An isoleucine in the short loop between a helix and a strand lay at the heart of this site on the antibiotic biosynthesis monooxygenase from Pseudoxanthomonas. The binder was an antibody Fv, with a heavy chain (HC) and a light chain (LC).

Target sequence: MYPDTPPTSVSYRYGLATFIKVQEGARDAFIDVLGEVATVACQTPGCLDYIISLVPGEPHGVFVTEFWRSIDDQRGALHRPEIVALIERCSPLIDRVEQRALEPVA

Starting design: VH: EVQLVQSGAEVKKPGSSVKVSCKASGGSFRSDSISWVRQAPGQGLEWMGVIAPIKGTDNYAQKFQGRVTITADESTSTAYMELSSLRSEDTAVYYCARTLNSEKYRYVLLYWGQGTLVTVSS VL: NFMLTQPHSVSESPGKTVTISCTRSSGGFNKKYLQWYQQRPGSAPTTVIYDANKRPSGVPDRFSGSIDSSSNSASLTISGLKTEDEADYYCQSLQPLIQARVFGGGTKLTVL

Here is the predicted structure of the unmutated complex.
């Protein structure tokens, strides 16, 4: 289930912040596909939030914040065939990706 | 100068585990990523997973999910790959490879370790 | 997931030109996520092409790369073949959202 194994983890939540720079002209198409990812992801046990945002001043930028019960839940979701297929449709629309894991404290 | 030095060859029995180390020198270990790639005798390259310490992210190829654990120790600038429940088909050379956090080579496995032969036999 | 398919082997005479193909099963190539690696027997791979068509310092200009979007394929071209080019060649691409990498099956180049 959740990492309810001994020894007990001190972290009960996992966050991931992702900045995506898309190819010129691709932002609307990217957000459409990523919206489907967000919908499927948030139906997955362990997904707490999956929010897609525009970044003011970044006409090719998209920012994603995800929060999960555990990193293992997020990893499991990434390997679901439905998620894999959607992410693959995003791939040609991306210029670059930068990520930072987050440890929620409140 | 960026360099990756791996631990020595190992002989293992089926069902056991192996932990290969990859000590990085030069550059910024914390900001770079380390991938693990294996190659069975006479076969091609197979990506196993990656760790990116400053990003706090890791990921494994689905084939190895549940059997592989990749870790990093920033104080020693060393990455580790542990593969459990070994089988004879896990016999391979295991490489670590480093991607610099740079604009020019952002996605390139630019520096490779010398490889570590792991032999699994009964 | 996607697959990258390469011919198992190619051969050509010194001085000639060879092209090694890399076909992607689904999705499209993005040039920033396409690399080519050379591996000589007993050695770790080294990069010969990055970002689909760029050469690292020290790689001769007779190595070149391209993408053909209509066939969803990439090519490594080596002109003026030398015996030292005899090696295995791998294409490799990345799924950037999860930082997962896929290698092609590899192509053994023989220089006769």
């Amino acid at each position: 289930m959740y990492p309810d194994t001994p020894p007990t983890s001190v972290s009960y939540r996992y966050g991931l912040a992702t900045f995506i720079k898309v190819q010129e002209g691709a932002r609307d198409a990217f957000i459409d596909v990523l919206g489907e990812v967000a919908t499927v992801a948030c139906q997955t046990p362990g997904c707490l939030d999956y929010i897609i945002s525009l970044v003011p001043g970044e006409p090719h930028g998209v920012f994603v914040t995800e929060f999960w019960r555990s990193i293992d839940d997020q990893r499991g979701a990434l390997h679901r065939p439905e998620i894999v297929a959607l992410i693959e449709r995003c791939s040609p629309l991306i210029d670059r990706v930068e990520q930072r894991a987050l440890e929620p404290v409140a | 100068e960026v360099q990756l030095v791996q631990s020595g060859a190992e002989v293992k029995k089926p069902g056991s585990s192996v932990k290969v180390s990859c000590k990085a020198s030069g550059g910024s270990f914390r900001s770079d990523s380390i991938s693990w790639v294996r190659q069975a005798p006479g076969q091609g390259l197979e990506w196993m997973g990656v760790i990116a310490p400053i990003k706090g992210t890791d990921n494994y190829a689905q084939k190895f999910q549940g059997r592989v654990t990749i870790t990093a120790d920033e104080s020693t600038s060393t990455a580790y790959m542990e593969l459990s429940s070994l089988r004879s088909e896990d016999t391979a050379v295991y490489y670590c490879a480093r991607t610099l956090n740079s604009e020019k080579y952002r996605y390139v496995l630019l520096y490779w370790g010398q490889g570590t032969l792991v032999t699994v036999s009964s | 997931n996607f697959m990258l398919t390469q011919p198992h082997s190619v051969s050509e005479s010194p001085g000639k030109t060879v092209t090694i193909s890399c076909t992607r099963s689904s999705g499209g190539f993005n040039k920033k996520y396409l690399q080519w690696y050379q591996q000589r027997p007993g050695s770790a791979p080294t990069t010969v092409i990055y970002d689909a068509n760029k050469r690292p310092s020290g790689v001769p200009d007779r190595f070149s790369g391209s993408i053909d979007s209509s066939s969803n394929s990439a090519s490594l071209t080596i002109s003026g073949l030398k015996t030292e080019d005899e090696a295995d060649y791998y294409c490799q691409s990345l799924q950037p959202l999860i930082q997962a990498r896929v290698f092609g099956g590899g192509t053994k180049l023989t220089v006769l």

All structures and effects were computed by predicting the complex and scoring its interface, and none was confirmed by experiment. Numbering runs sequentially along each chain, and residues without an HC or LC label belong to the target.

At the start, CDR-L1 and CDR-L3 surrounded that isoleucine, Ile94, with LC Leu97 also reaching Ile20, Ile87 and Cys90. The heavy chain met the strand from Arg96 to Ala101, as well as the helical residues Arg75 and His79. Each variant was compared with its parent sequence, the best design up to that point.

LC P96Q, in CDR-L3, had a strongly negative predicted effect. The proline had rested against Ile94 and Val97, whereas the glutamine variant could not be placed reliably on the target. A flexible, polar side chain probably suited this nonpolar spot poorly.

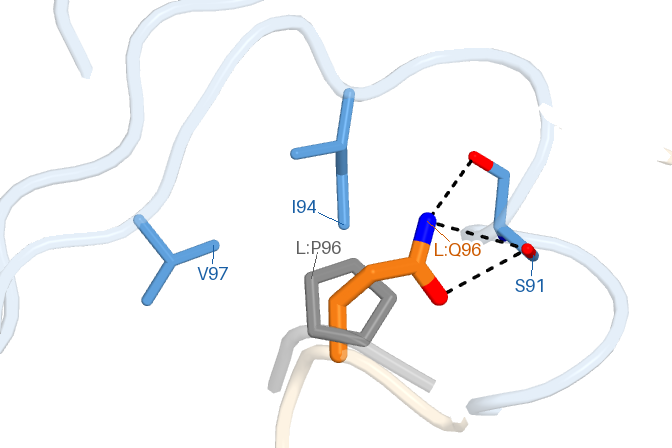
LC P96Q is shown near Ser91, Ile94 and Val97, with the old side chain gray, the new one orange and target residues blue. In every panel, a dashed line is a polar contact in that particular model; only those that persist from model to model count as bonds in the text.

HC K55R, in CDR-H2, left predicted affinity about the same. Both residues lay against Gln99 and formed a backbone-to-backbone hydrogen bond with Ala101, a bond that requires no particular side chain. Lysine was retained.

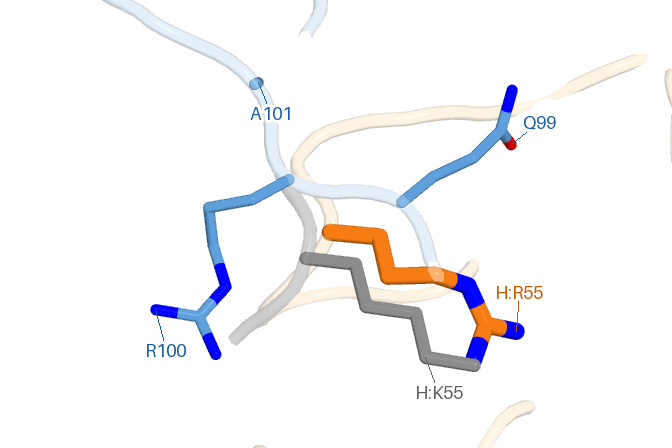
HC K55R is shown with Gln99, Arg100 and Ala101.

LC P96M was expected to reduce affinity sharply. Proline's packing on Ile94 and Val97 again gave way to an uncertain binding mode. Since nonpolar methionine also fared badly, the compact ring and its restraint on the loop backbone probably mattered beyond hydrophobicity alone.

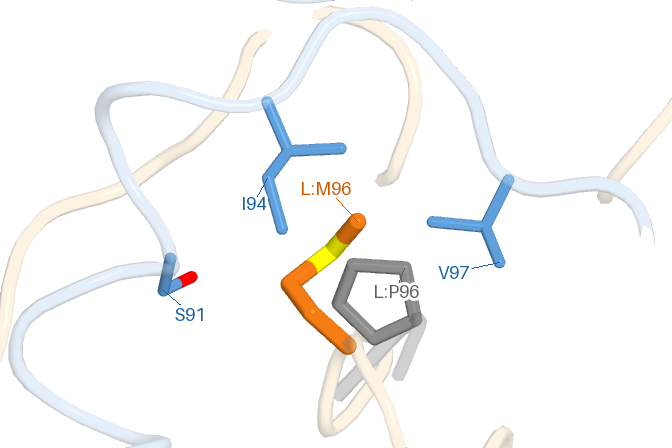
LC P96M is shown with Ser91, Ile94 and Val97.

LC Y33F, in CDR-L1, was far superior by the score and became the parent sequence. The ring still packed against Ile94 but no longer hydrogen-bonded to the Asp95 backbone. Elsewhere, HC Tyr107 gained contact with Arg96, and LC Asn30 with Pro92. Removing the hydroxyl may have let the neighboring loops settle closer, outweighing the lost bond.

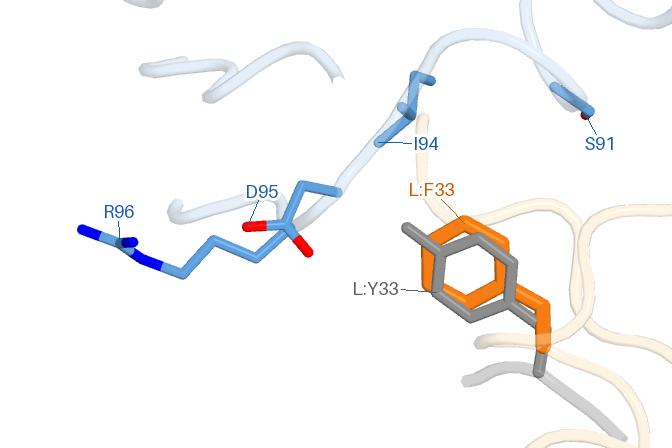
LC Y33F is shown with Ser91, Ile94, Asp95 and Arg96.

The predicted effect of HC G56F, in CDR-H2, was neutral. Glycine had only grazed Ala101, and phenylalanine merely brushed Arg100 and Ala101. Although HC Thr57 gained packing against Ala101 and LC Gln99 a hydrogen bond to the target's Gln99, these brought no net benefit, and glycine stayed.

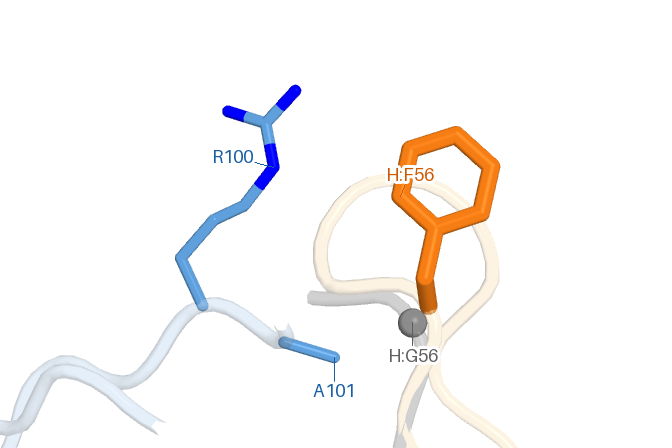
HC G56F is shown with Arg100 and Ala101.

LC F33R proved far inferior by the score. Arginine exchanged the ring's packing on Ile94 for hydrogen bonds to the backbone of Ser91, Ile94 and Asp95. HC Tyr107 also lost its packing on Arg96, while LC Asn30 lost its Pro92 contact and its bond to the Ser91 backbone. Polar bonds apparently could not replace an aromatic face against Ile94.

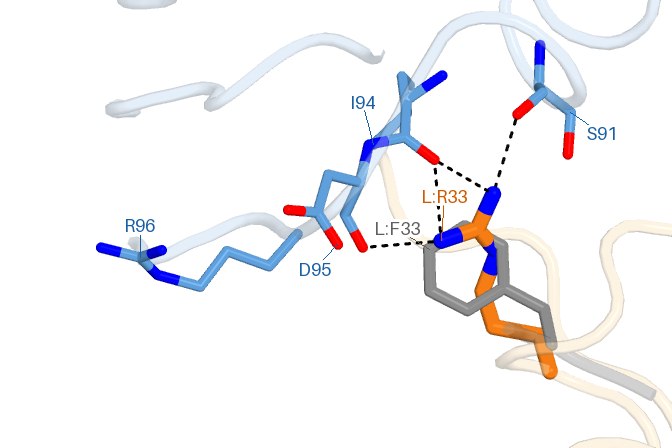
LC F33R is shown with Ser91, Ile94, Asp95 and Arg96.

HC R106K in CDR-H3, combined with LC N30D, K32H and F33V in CDR-L1, had a strongly negative predicted effect. In the parent sequence, HC Arg106 sat near the like-charged Arg96, LC Lys32 formed a salt bridge with Asp95, and LC Phe33 covered Ile94. LC Asn30 touched Pro92 and bonded to Gln23 and the backbone of Ser91 and Ile94. The variant yielded no dependable model of the complex, and no single mutation could be blamed.

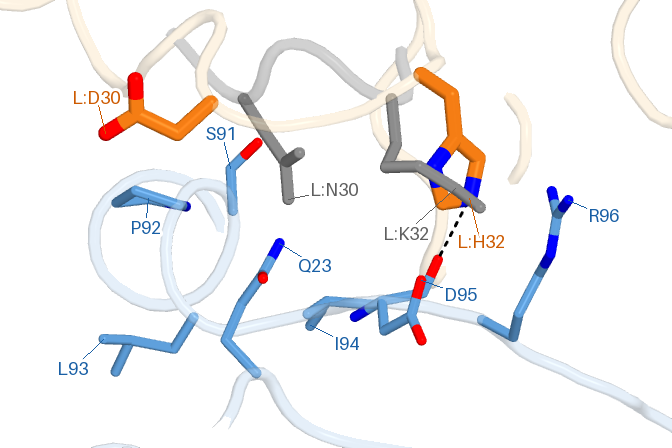
LC N30D and K32H are shown with Gln23 and the stretch from Ser91 to Arg96.

With LC K32R, no real change in affinity was expected. Arginine preserved the salt bridge to Asp95 and added a hydrogen bond to that residue's backbone. Either positive side chain seemed sufficient, and lysine remained.

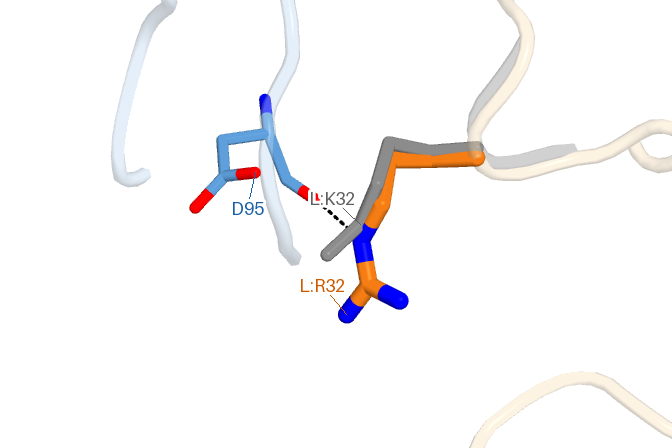
LC K32R is shown with Asp95.

HC I54E, in CDR-H2, was expected to enhance affinity and was carried forward. Both residues hydrogen-bonded to Arg100 through their own backbone, so the contacts did not explain the gain. Attraction between glutamate and the nearby arginine was plausible, although no salt bridge appeared.

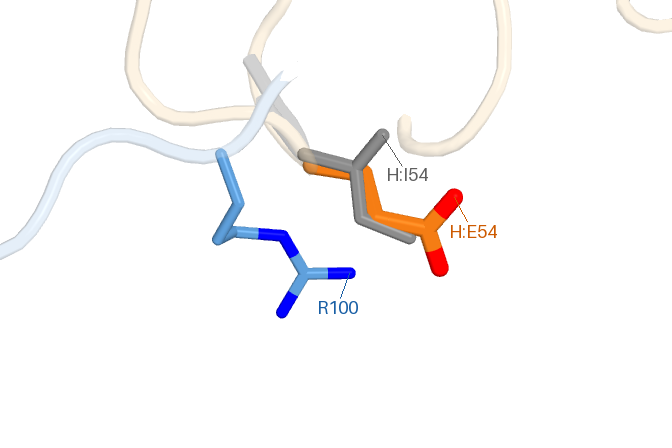
HC I54E is shown with Arg100.

LC G28K, in CDR-L1, scored level with the parent sequence and was set aside. Lysine packed against Pro92, which glycine had scarcely reached, but this added contact seemed to be worth little.

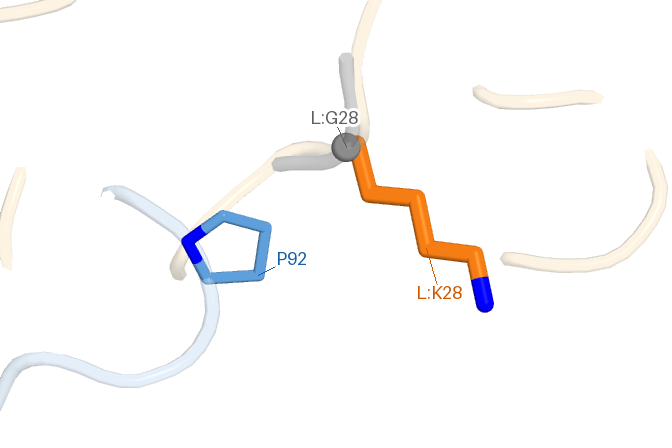
LC G28K is shown with Pro92.

For LC I98L, in CDR-L3, the predicted effect was negligible. Both isomers leaned on the helical Leu78, while neighboring LC Leu97 traded contact with Cys90 for Val97. The patch appeared to tolerate either branching pattern, and isoleucine was kept.

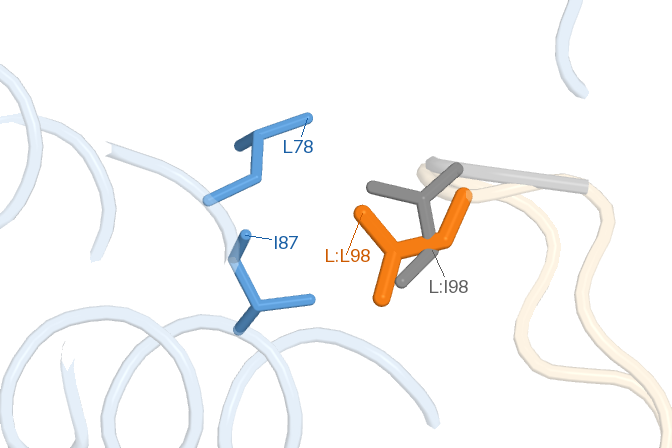
LC I98L is shown with Leu78 and Ile87.

HC S31K and I34F in CDR-H1, K55Q in CDR-H2 and S102D in CDR-H3 together left the score essentially unchanged. HC Gln55 kept lysine's packing on Gln99 and its backbone bond with Ala101, suggesting that a positive charge was dispensable there. The other positions had no consistent contact with the target before or after, and none of the mutations was adopted.

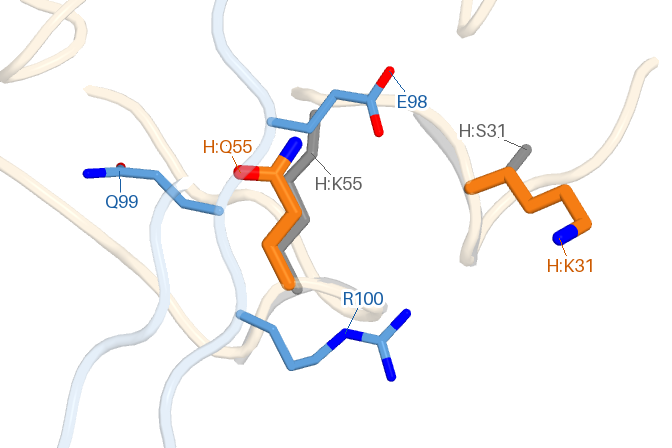
HC K55Q and S31K are shown with Glu98, Gln99 and Arg100.

A variant joining HC L100P and K104E in CDR-H3 with LC Q95E and I98M in CDR-L3 had a neutral predicted effect. Neither HC position engaged the target steadily in either form. LC Glu95 kept the packing on Ile87 and added Glu88, but lacked glutamine's hydrogen bonds to Glu88, Ser91 and the Ile87 backbone. LC Met98 reached Ile87 in addition to Leu78.

Farther away, HC Gln65 met His79, HC Arg106 packed against Arg96, and the LC Phe2 backbone bonded to Glu88. The salt bridge from LC Arg24 to Glu88 disappeared, as did the backbone bond from LC Leu97 to Gln99. Gains and losses may have cancelled, and the parent sequence stood.

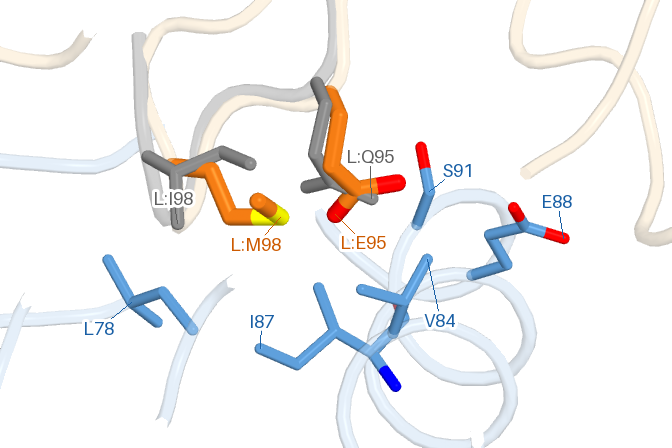
LC Q95E and I98M are shown with Leu78, Val84, Ile87, Glu88 and Ser91.

LC G28M made little difference to predicted affinity and was not kept. Like lysine, methionine turned a glancing approach to Pro92 into packing, again suggesting that this contact alone offered little.

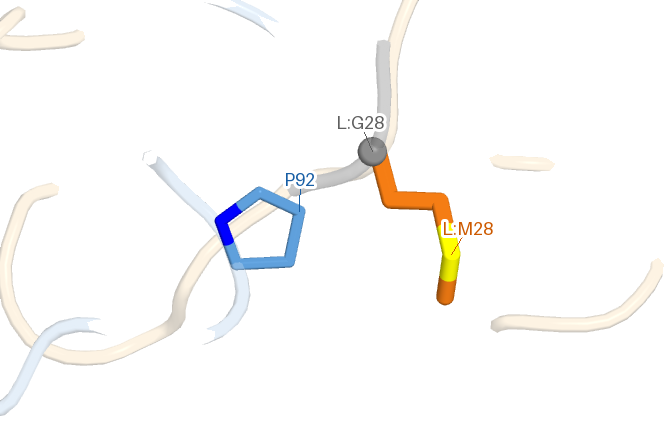
LC G28M is shown with Pro92.

HC I34Y together with LC G28K, Q95E and A100V was superior by the score, and all four entered the parent sequence. LC Lys28 packed against Pro92. LC Glu95 lay against Ile87 and Glu88 and kept the hydrogen bond to Ser91, while giving up those to Glu88 and the Ile87 backbone. Glu88 lost its salt bridge with LC Arg24 but gained a bond from LC Ser26, and HC Arg106 settled against Arg96.

HC position 34 and LC position 100, in CDR-L3, made no lasting target contact before or after, though they might have shaped the loops. LC G28K had been neutral alone and LC Q95E had belonged to a neutral combination, so the gain could be credited only to the set.

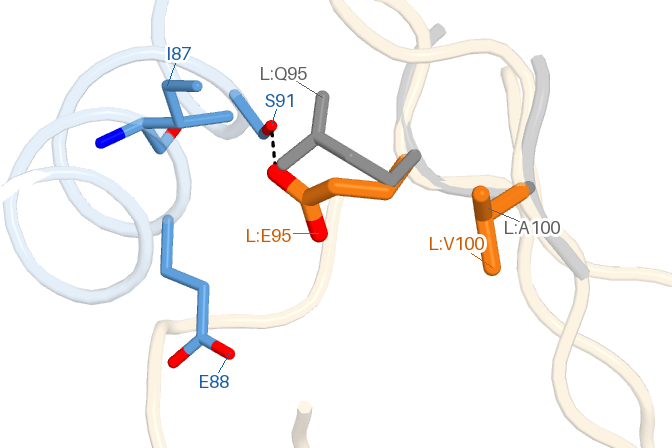
LC Q95E and A100V are shown with Ile87, Glu88 and Ser91.

LC N30D, this time alone, was expected to reduce affinity. Aspartate stayed against Pro92 but lost the hydrogen bonds to the backbone of Ser91 and Ile94. The likely reason was that asparagine's amide can donate hydrogen bonds to backbone carbonyls, whereas a carboxylate cannot.

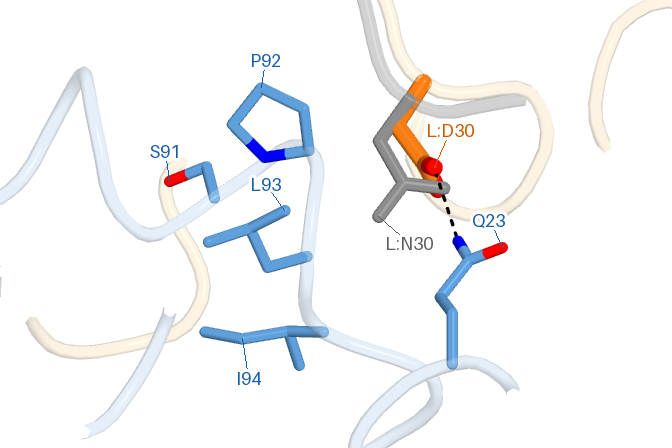
LC N30D is shown with Gln23, Ser91, Pro92, Leu93 and Ile94.

HC Y107D, in CDR-H3, was about equal to the parent sequence by the score. Tyrosine had packed against Arg96 and bonded to the Val97 backbone, while aspartate held no stable contact. LC Asn30 gained a bond to Gln23, and LC Glu95 lost its packing on Glu88. The contacts did not readily explain why so little changed, and tyrosine was retained.

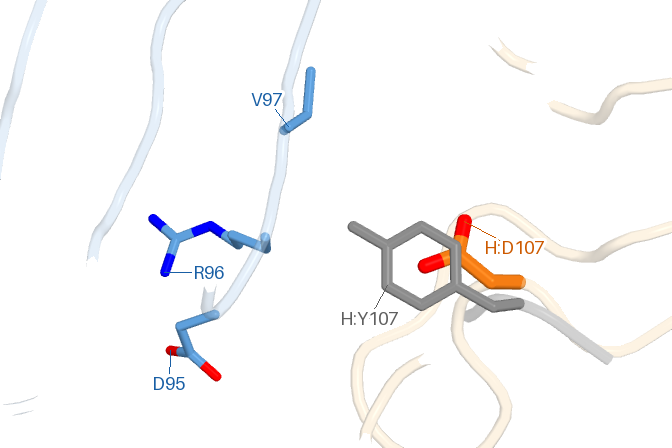
HC Y107D is shown with Asp95, Arg96 and Val97.

The best design overall carried HC I34Y and I54E with LC G28K, Y33F, Q95E and A100V. It was far superior to the start by the score, and its interface was predicted with confidence.

Final design: VH: EVQLVQSGAEVKKPGSSVKVSCKASGGSFRSDSYSWVRQAPGQGLEWMGVIAPEKGTDNYAQKFQGRVTITADESTSTAYMELSSLRSEDTAVYYCARTLNSEKYRYVLLYWGQGTLVTVSS VL: NFMLTQPHSVSESPGKTVTISCTRSSGKFNKKFLQWYQQRPGSAPTTVIYDANKRPSGVPDRFSGSIDSSSNSASLTISGLKTEDEADYYCQSLEPLIQVRVFGGGTKLTVL

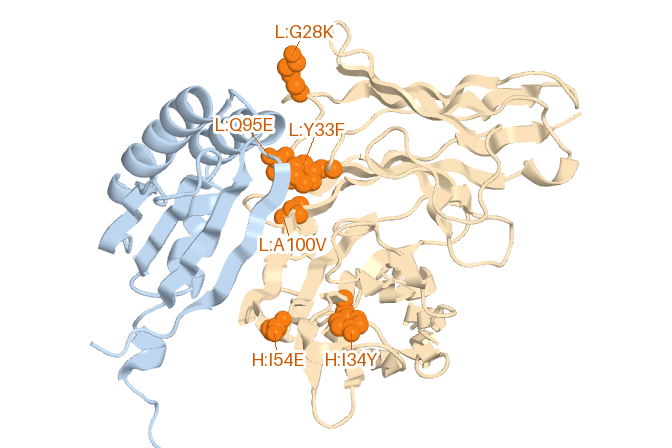
The final complex is shown with the target pale blue, the binder pale orange and the side chains that differ from the start as orange spheres.

The predictions favored a light chain fitted closely around Ile94, with phenylalanine at LC 33, proline at LC 96, and asparagine at LC 30 to bond with the target backbone. Beside these, either lysine or arginine at LC 32 paired with Asp95, and an aliphatic side chain at LC 98 covered Leu78. LC Leu97 supplied broad nonpolar packing and HC Asp58 a salt bridge to Arg75, though neither was varied. On the heavy chain, glutamate was preferred to isoleucine at position 54, while positions 55, 56 and 107 tolerated the replacements tried.

The predictions argued against replacing LC Pro96, putting a polar or charged group at LC 33, or making LC 30 acidic. Extra contacts at LC 28 or around HC 56 did not help on their own. What the models rewarded most was a nonpolar ring against Ile94 with the surrounding contacts intact.